A binder for this site on the XisI protein from Thiotrichaceae had to satisfy several kinds of chemistry at once: acidic side chains, exposed backbone, a hydrophobic patch and a basic flank. Covering such a surface means replacing the hydrogen bonds its polar groups make with water.

Target sequence: MVELIRKAIKTLINRHATYKSRNPQIERQKLIDTEHDHYQLVTIGWHNDKRVYHCSIHLDIKDEKIWIQQNLTESDLEEELIALGIAKKDIIYGFLPPYLRAR

Starting minibinder, 91 residues: NEEEEAALEDEPKEVDPGPLSEEELKQIFKKVPELFKKGEIVIPFALNRRRFSLQVLQTIRFLVRQKGRSVEAHVKRMENVYELRVKLLPQ

Computed backbone of the complex, before any changes:
């Protein structure tokens, strides 16, 4: 179960990481911690003299569920995870206050 | 993609969004019925609030999915604003 979830997350992160910036001073970094189940996609670099640094995607595995902690993309990450075999009931919107997520 | 490049170009000027306030959530709750009635909505955001517009998108997506539906969405750079454009998808 958990290994299927890890595989789905890595697939999703890899897909989003394939986009390349036209600016060669900008990169996307995959931060994959399978030991503690924290997964991020970070955009980092410089645009002229201005620092670029933000987290586009942050997923955690907690209690055998995927927590979407951050989604600063236009993509529907829940739909992508479902297409990768994750059950809807196992996807939590972690960036929302708990009273909205209560079941 | 084009939206992610726009974010990179604007990153030094963008204010980091905090968590959604209760007032911001109330405004989002009002937009969801409009989306269901019209099939689409367009929400403008200041140019320094692109990342906030994406938080709003994910909240709309969550609320719409609670009703068994889904959306297609894009954030488009206009001259003076970003527009979050959300379209309700067929079931």
């Amino acid at each position: 179960m958990v290994e299927l979830i890890r595989k789905a997350i890595k697939t999703l992160i890899n897909r989003h990481a394939t986009y390349k910036s036209r600016n060669p001073q900008i990169e996307r970094q995959k931060l994959i911690d399978t030991e503690h189940d924290h997964y991020q996609l970070v955009t980092i670099g410089w645009h002229n003299d201005k620092r670029v640094y933000h987290c586009s995607i942050h997923l955690d595995i907690k209690d055998e569920k995927i927590w979407i902690q951050q989604n600063l993309t236009e993509s529907d990450l829940e739909e992508e995870l479902i297409a990768l075999g994750i059950a809807k009931k196992d996807i939590i919107y972690g960036f929302l206050p708990p009273y909205l997520r209560a079941r | 993609n084009e939206e992610e490049e726009a974010a990179l170009e604007d990153e030094p000027k963008e204010v980091d969004p905090g968590p959604l306030s209760e007032e911001e959530l109330k405004q989002i709750f009002k937009k969801v019925p409009e989306l269901f009635k019209k099939g689409e909505i367009v929400i403008p955001f200041a140019l320094n609030r692109r990342r906030f517009s994406l938080q709003v998108l994910q909240t709309i997506r969550f609320l719409v999915r609670q009703k068994g539906r889904s959306v297609e969405a894009h954030v488009k750079r206009m001259e003076n604003v970003y527009e979050l454009r959300v379209k309700l998808l067929p079931q």

All structures and changes in binding were computed predictions, and none was measured at the bench. Each round edited the best binder so far, called the parent.

## Round 1: E4K+E5Q+R61M

Binder Glu4 and Arg61 formed salt bridges with target Arg28 and Asp76, while Glu5 hydrogen-bonded to the target's Arg22 backbone. Predicted affinity decreased. Met61 still lay against Asp76, but both bridges were gone, along with backbone hydrogen bonds, which probably explained the loss.

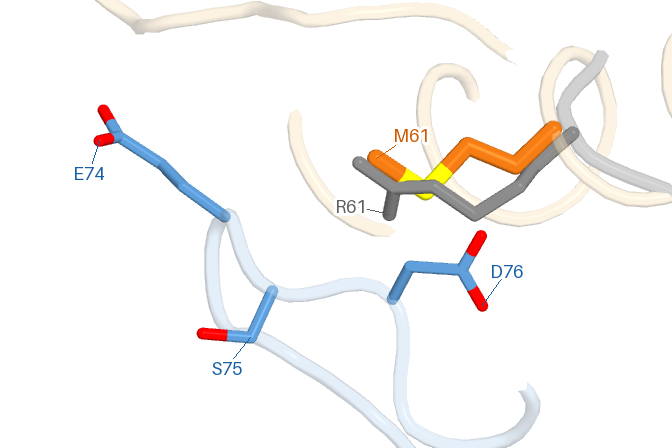
R61M beside target Glu74, Ser75 and Asp76, with the old side chain gray, the new one orange and target residues blue. The close-ups each come from a single predicted structure, whose polar contacts are dashed; the description keeps to bonds found in a majority of the models.

## Round 2: E4V+E5M+R61K

The same positions changed, including Arg61, which also bonded to the backbone of target Glu74 and Ser75. Binding was predicted to weaken sharply. The pose shifted, Val4 and Met5 found no lasting partners, and Lys61 only grazed the loop, suggesting that positive charge alone could not replace arginine's several hydrogen-bond donors.

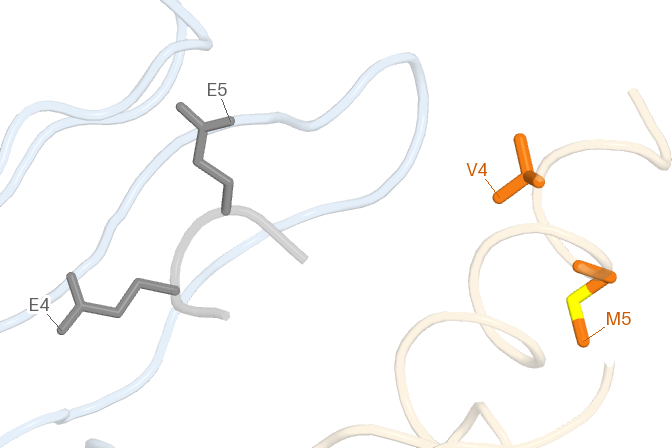
E5M and E4V, with the old binder laid onto the new pose.

## Round 3: E3F+E4Q+Q58K

Binder Gln58 hydrogen-bonded to target Asn71 and the Thr73 backbone; Glu3 brushed target Glu74, and Glu4 paired with Arg28. Predicted affinity fell steeply. Lys58 bonded to target Gln70 instead, and neighbouring binder residues lost packing against Leu96 and Leu100. A poorly seated helix 3 was one plausible cause.

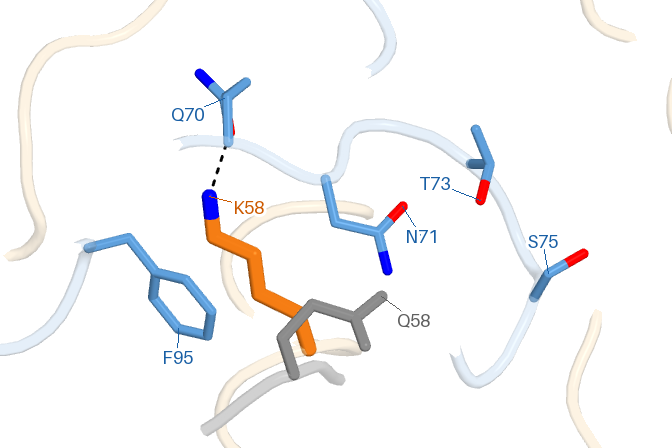
Q58K among target Gln70, Asn71, Thr73 and Phe95.

## Round 4: E3R+E4R+E22D

Binder Glu3 and Glu4 lay by target Glu74 and Arg28, and Glu22 hydrogen-bonded to target Tyr99. Predicted affinity held about level, and the parent stayed. Asp22 kept that bond while neither arginine engaged the target, so the Arg28 bridge appeared dispensable.

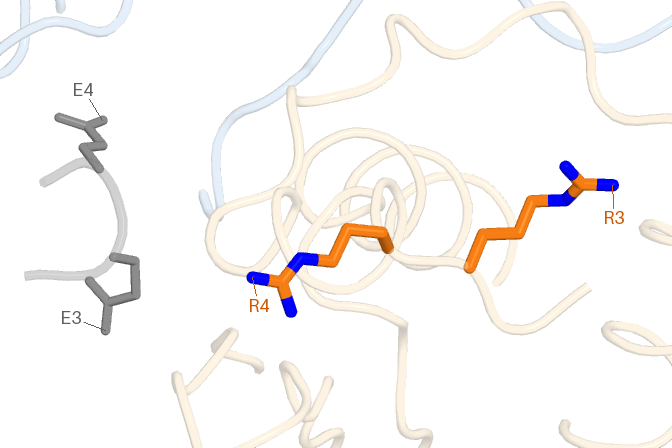
E4R and E3R, with the old binder overlaid on the new pose.

## Round 5: L8Q+E11L+L57T

Binder Leu8 skimmed target Ile26, His47 and Val52, Leu57 brushed Glu74, and Glu11 had no stable partner. Predicted binding was essentially unchanged, and the edits were dropped. Leu11 gained a backbone bond to target Lys50, apparently of little net value.

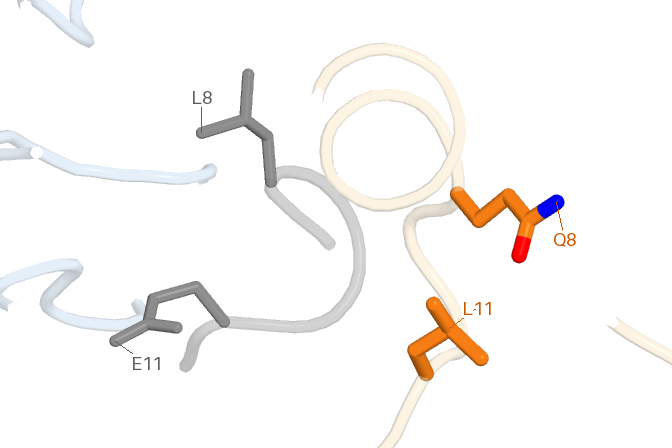
L8Q and E11L, with the old binder superposed on the new pose.

## Round 6: D10N+D16N+R50Y

Neither binder aspartate made a lasting contact, and Arg50 only grazed target Glu74. Predicted affinity increased, making this the new parent. Asn16 settled against target His54 and hydrogen-bonded to the Cys55 backbone, while binder Glu9 gained a salt bridge to target Arg22. An amide can donate a hydrogen bond where a carboxylate cannot, so Asn16 was an attractive explanation, though the edits were not separated. Asn10 remained free and Tyr50 marginal.

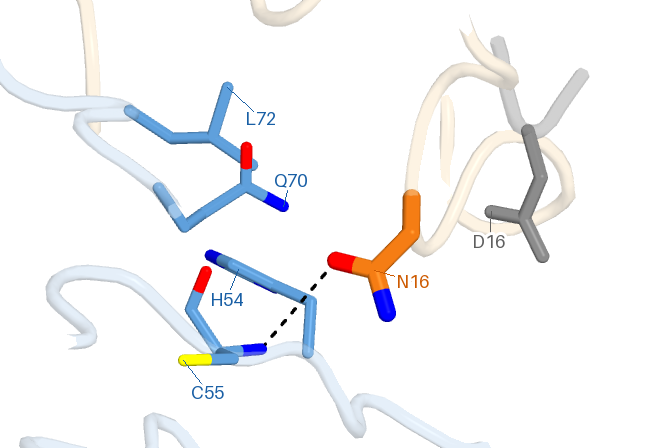
D16N beside target His54, Cys55, Gln70 and Leu72.

## Round 7: V15W+E22M+V75K

Binder Val15 skimmed target Tyr53 and His54, Glu22 bonded to Tyr99, and Val75 made a backbone bond with Glu74. These edits were predicted to weaken binding greatly. Trp15 and Met22 made no lasting contact, Lys75 kept only packing, and Asn16 let go of the target's Cys55 backbone. The accumulated loss of hydrogen bonds probably mattered.

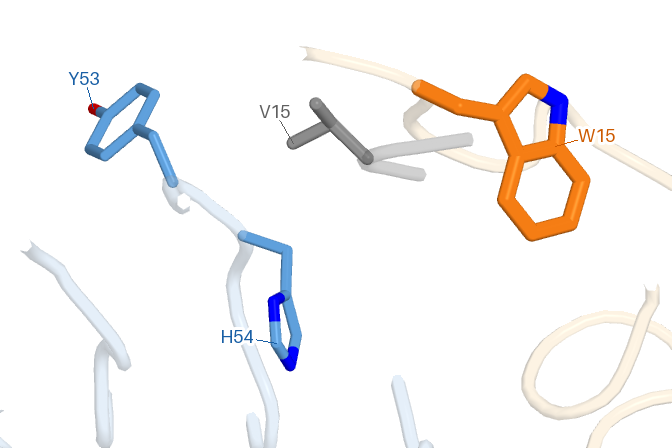
V15W near target Tyr53 and His54.

## Round 8: E4D+P17E+Q58T

Binder Glu4 paired with target Arg28, Pro17 rested on Leu72, and Gln58 bonded to Asn71 and Thr73. Predicted affinity decreased. Asp4 kept its bridge, but Glu17 gave up the Leu72 packing and the shorter Thr58 no longer bonded to Thr73. Either loss could have contributed.

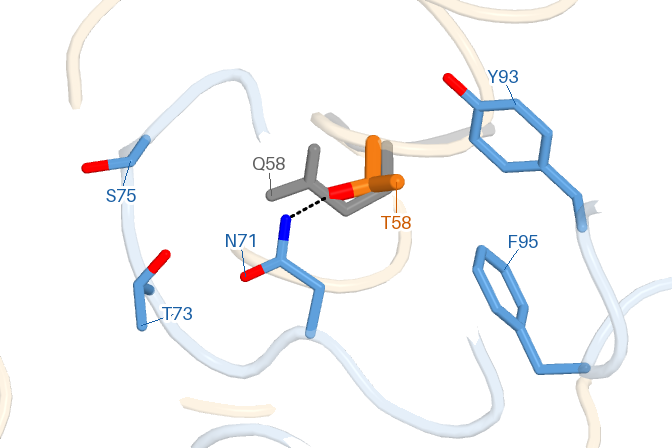
Q58T among target Asn71, Thr73, Tyr93 and Phe95.

## Round 9: E4M+N16D+R61E

Binder Glu4, Asn16 and Arg61 engaged target Arg28, Cys55 and Asp76, respectively. A large decrease in predicted affinity followed. The binder adopted a different pose in which none of the new residues held the target. Repulsion between Glu61 and the acidic loop was a likely contributor.

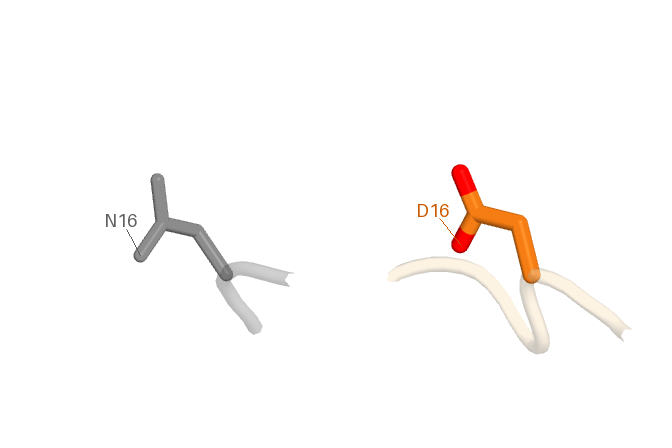
N16D, with the old binder laid onto the new pose.

## Round 10: N1M+N16M+Q58W

Binder Asn1 hydrogen-bonded to target Tyr19 and Glu74, Asn16 to Cys55, and Gln58 to Asn71 and Thr73. Predicted affinity scarcely moved, so the parent remained. The methionines lay against target Tyr19 and His54, while Trp58 kept the Thr73 backbone bond and spread across Glu74 to Asp76. Broader packing may have offset the missing polar contacts.

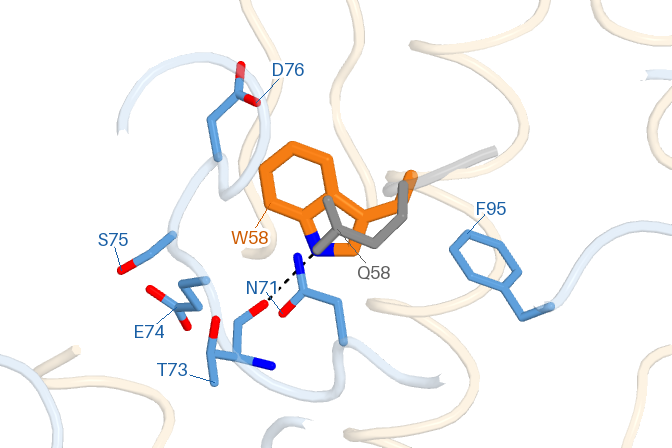
Q58W against target Asn71, Thr73, Glu74, Ser75 and Asp76.

## Round 11: E5Y+R61K+F62W

Binder Glu5 bonded to target Tyr19, Ser21 and Arg22, Arg61 gripped the acidic loop, and Phe62 sat on Tyr93, Leu96 and Leu100. Binding was predicted to weaken markedly. Trp62 retained those partners, but Tyr5 lost the hydrogen bonds and Lys61 hardly reached the loop, making these two the likelier causes.

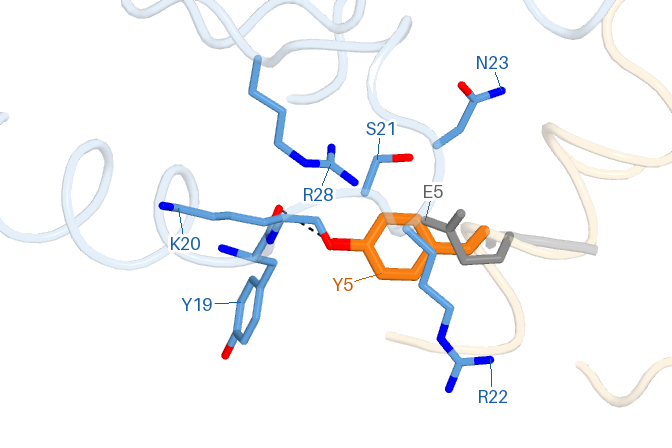
E5Y near target Tyr19, Ser21, Arg22 and Arg28.

## Round 12: K13N+L54V+N80D

Binder Lys13 brushed target Lys50, Leu54 lay along Leu72 to Glu74, and Asn80 had no partner. The combination was predicted to strengthen binding and became the parent. Val54 kept the same neighbours, Asn13 grazed target Arg51, Asp80 stayed free, and binder Gln58 gained a bond to the target's Ser75 backbone. The smaller valine may have let helix 3 settle, or removing a lysine may have eased repulsion.

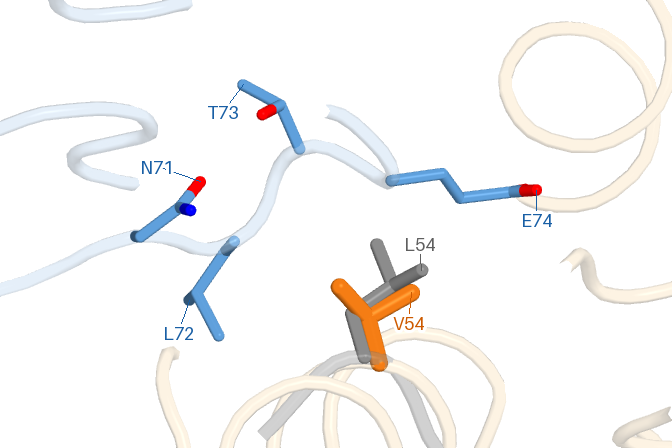
L54V beside target Asn71, Leu72, Thr73 and Glu74.

## Round 13: N1S+F52A+Q55M

Binder Asn1 bonded to target Glu74, Gln55 skimmed Leu72, and Phe52 made no lasting target contact. Predicted affinity went down. Met55 gained packing against Leu72, but Ser1 lost the hydrogen bond, and binder Pro12 and Glu22 also lost contacts. Removing the phenyl ring might have disturbed the binder's own packing.

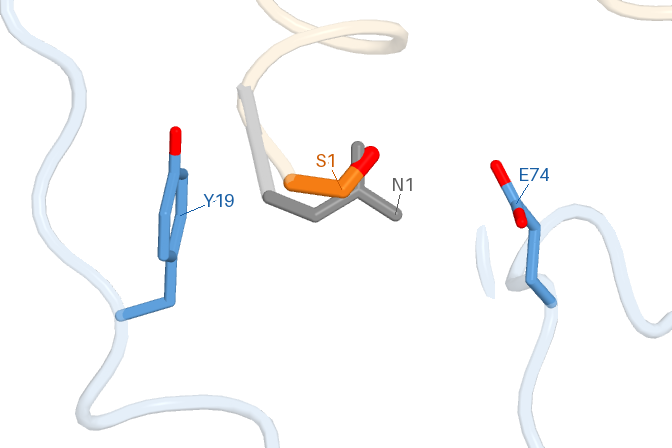
N1S near target Tyr19 and Glu74.

## Round 14: F29K+F52A+Q55M

Binder Phe29 rested on target Leu100, whereas Phe52 and Gln55 offered little contact. Weaker binding was predicted. Lys29 only grazed the hydrophobic patch, and Met55 found no partner. Lost nonpolar packing was a plausible cause, as were the two edits shared with the previous round.

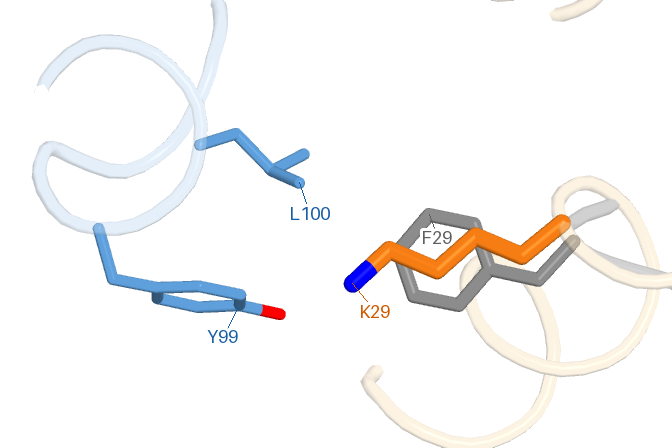
F29K beside target Tyr99 and Leu100.

## Round 15: N1S+V15E+K37E

Of these binder residues, only Asn1 had a steady partner, target Glu74. Predicted affinity stayed much the same, and the parent was kept. Ser1 lost that bond and neither glutamate engaged, suggesting that F52A+Q55M, more than N1S, lay behind the decrease in round 13.

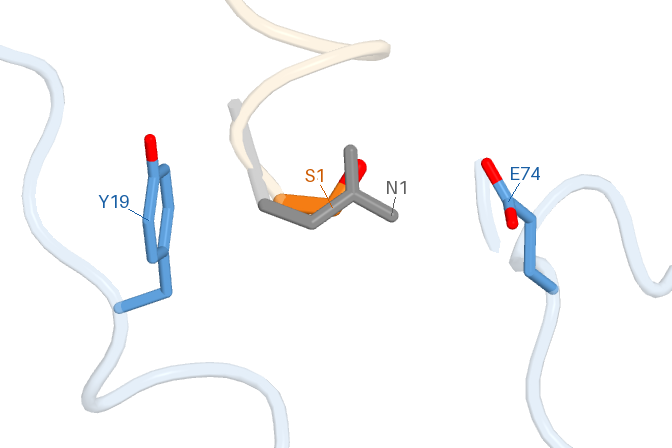
N1S with target Tyr19 and Glu74.

## Round 16: N13K+N16D+V54L

Three binder positions reverted: Asn13 near target Arg51, Asn16 bonded to Cys55, and Val54 along Leu72 to Glu74. Predicted affinity decreased. Leu54 kept its packing, but Asp16 lost the Cys55 bond and Gln58 its bond to target Ser75, consistent with these backbone contacts having helped earlier.

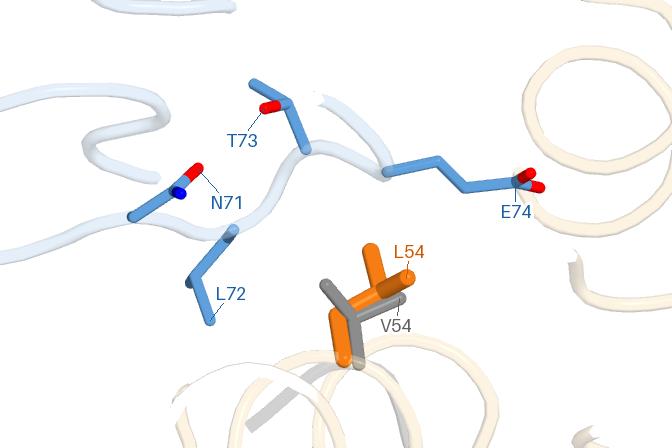
V54L beside target Asn71, Leu72, Thr73 and Glu74.

## Round 17: N1V+E5F+L57Y

Binder Asn1 and Leu57 both contacted target Glu74, while Glu5 held Tyr19, Ser21 and Arg22. The edits were predicted to weaken binding. Phe5 moved over to Glu74, which Val1 and Tyr57 largely released. Without the glutamate's hydrogen bonds, helix 1 seemed to have repositioned.

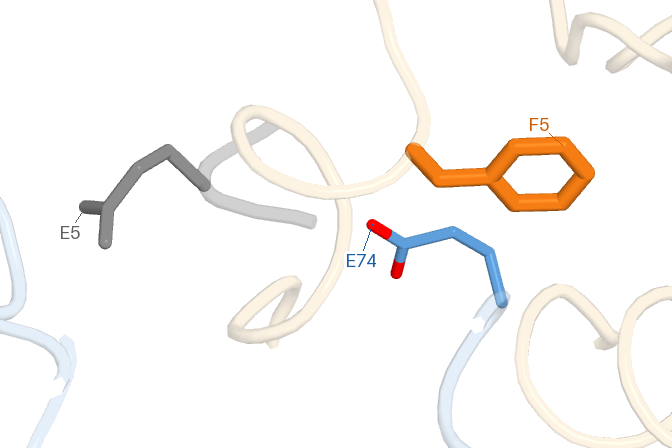
E5F by target Glu74, with the old binder laid onto the new pose.

## Round 18: E5W+P12D+R65H

Binder Glu5 held the target loop around Ser21, Pro12 rested on target His47 and Lys50, and Arg65 formed salt bridges with Asp76 and Glu78. Predicted affinity declined. Trp5 moved to target Glu74, Asp12 disengaged, and His65 hydrogen-bonded to Asp76 without either bridge. Short, mostly neutral histidine probably suited these acids less well, though any of the edits could have contributed.

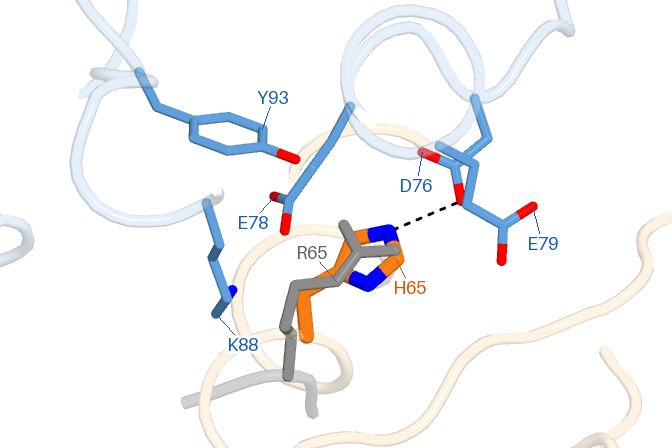
R65H among target Asp76, Glu78, Glu79, Lys88 and Tyr93.

## Round 19: E3D+E5Y+Y50F

Binder Glu3 brushed target Glu74, Tyr50 by now hydrogen-bonded to it, and Glu5 held its usual loop. Predicted binding weakened. Asp3 and Phe50 had no lasting partners, and Tyr5 only skimmed target Tyr19. Losing the tyrosine hydroxyl, the Glu5 carboxylate or both was the likely reason.

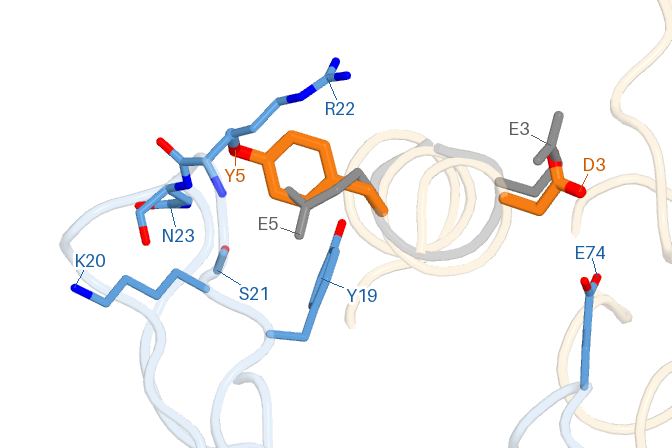
E5Y and E3D with target Tyr19, Ser21, Arg22 and Glu74.

## The resulting design

The best design came from round 12 and carried D10N+K13N+D16N+R50Y+L54V+N80D. Its interface was confidently modelled, and its predicted affinity exceeded that of the start.

Final sequence: NEEEEAALENEPNEVNPGPLSEEELKQIFKKVPELFKKGEIVIPFALNRYRFSVQVLQTIRFLVRQKGRSVEAHVKRMEDVYELRVKLLPQ

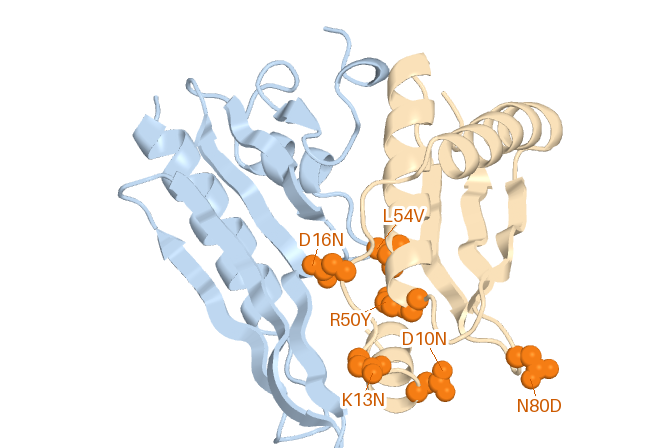
The final complex, with the target pale blue, the binder pale orange and side chains differing from the start as orange spheres.

The predictions favored hydrogen-bond donors on binder helix 3 facing the target's Asn71 to Glu78 stretch: Gln58, Arg61 and Arg65, with compact Val54 and the Tyr50 hydroxyl alongside. Tryptophan was tolerated at 58 in one combination. Nonpolar binder Leu25, Phe29 and Phe62 covered the patch around target Leu100, Asn16 offered an amide to the target's Cys55 backbone, and Glu5 held the target loop around Ser21.

The predictions disfavored designs that replaced binder Glu5 or Arg61, even with lysine for the arginine, and those carrying Asp16, Lys58, Thr58 or F52A+Q55M. The binder's extreme N-terminus was more forgiving. Because edits always came in groups, each preference at a single position remained an inference.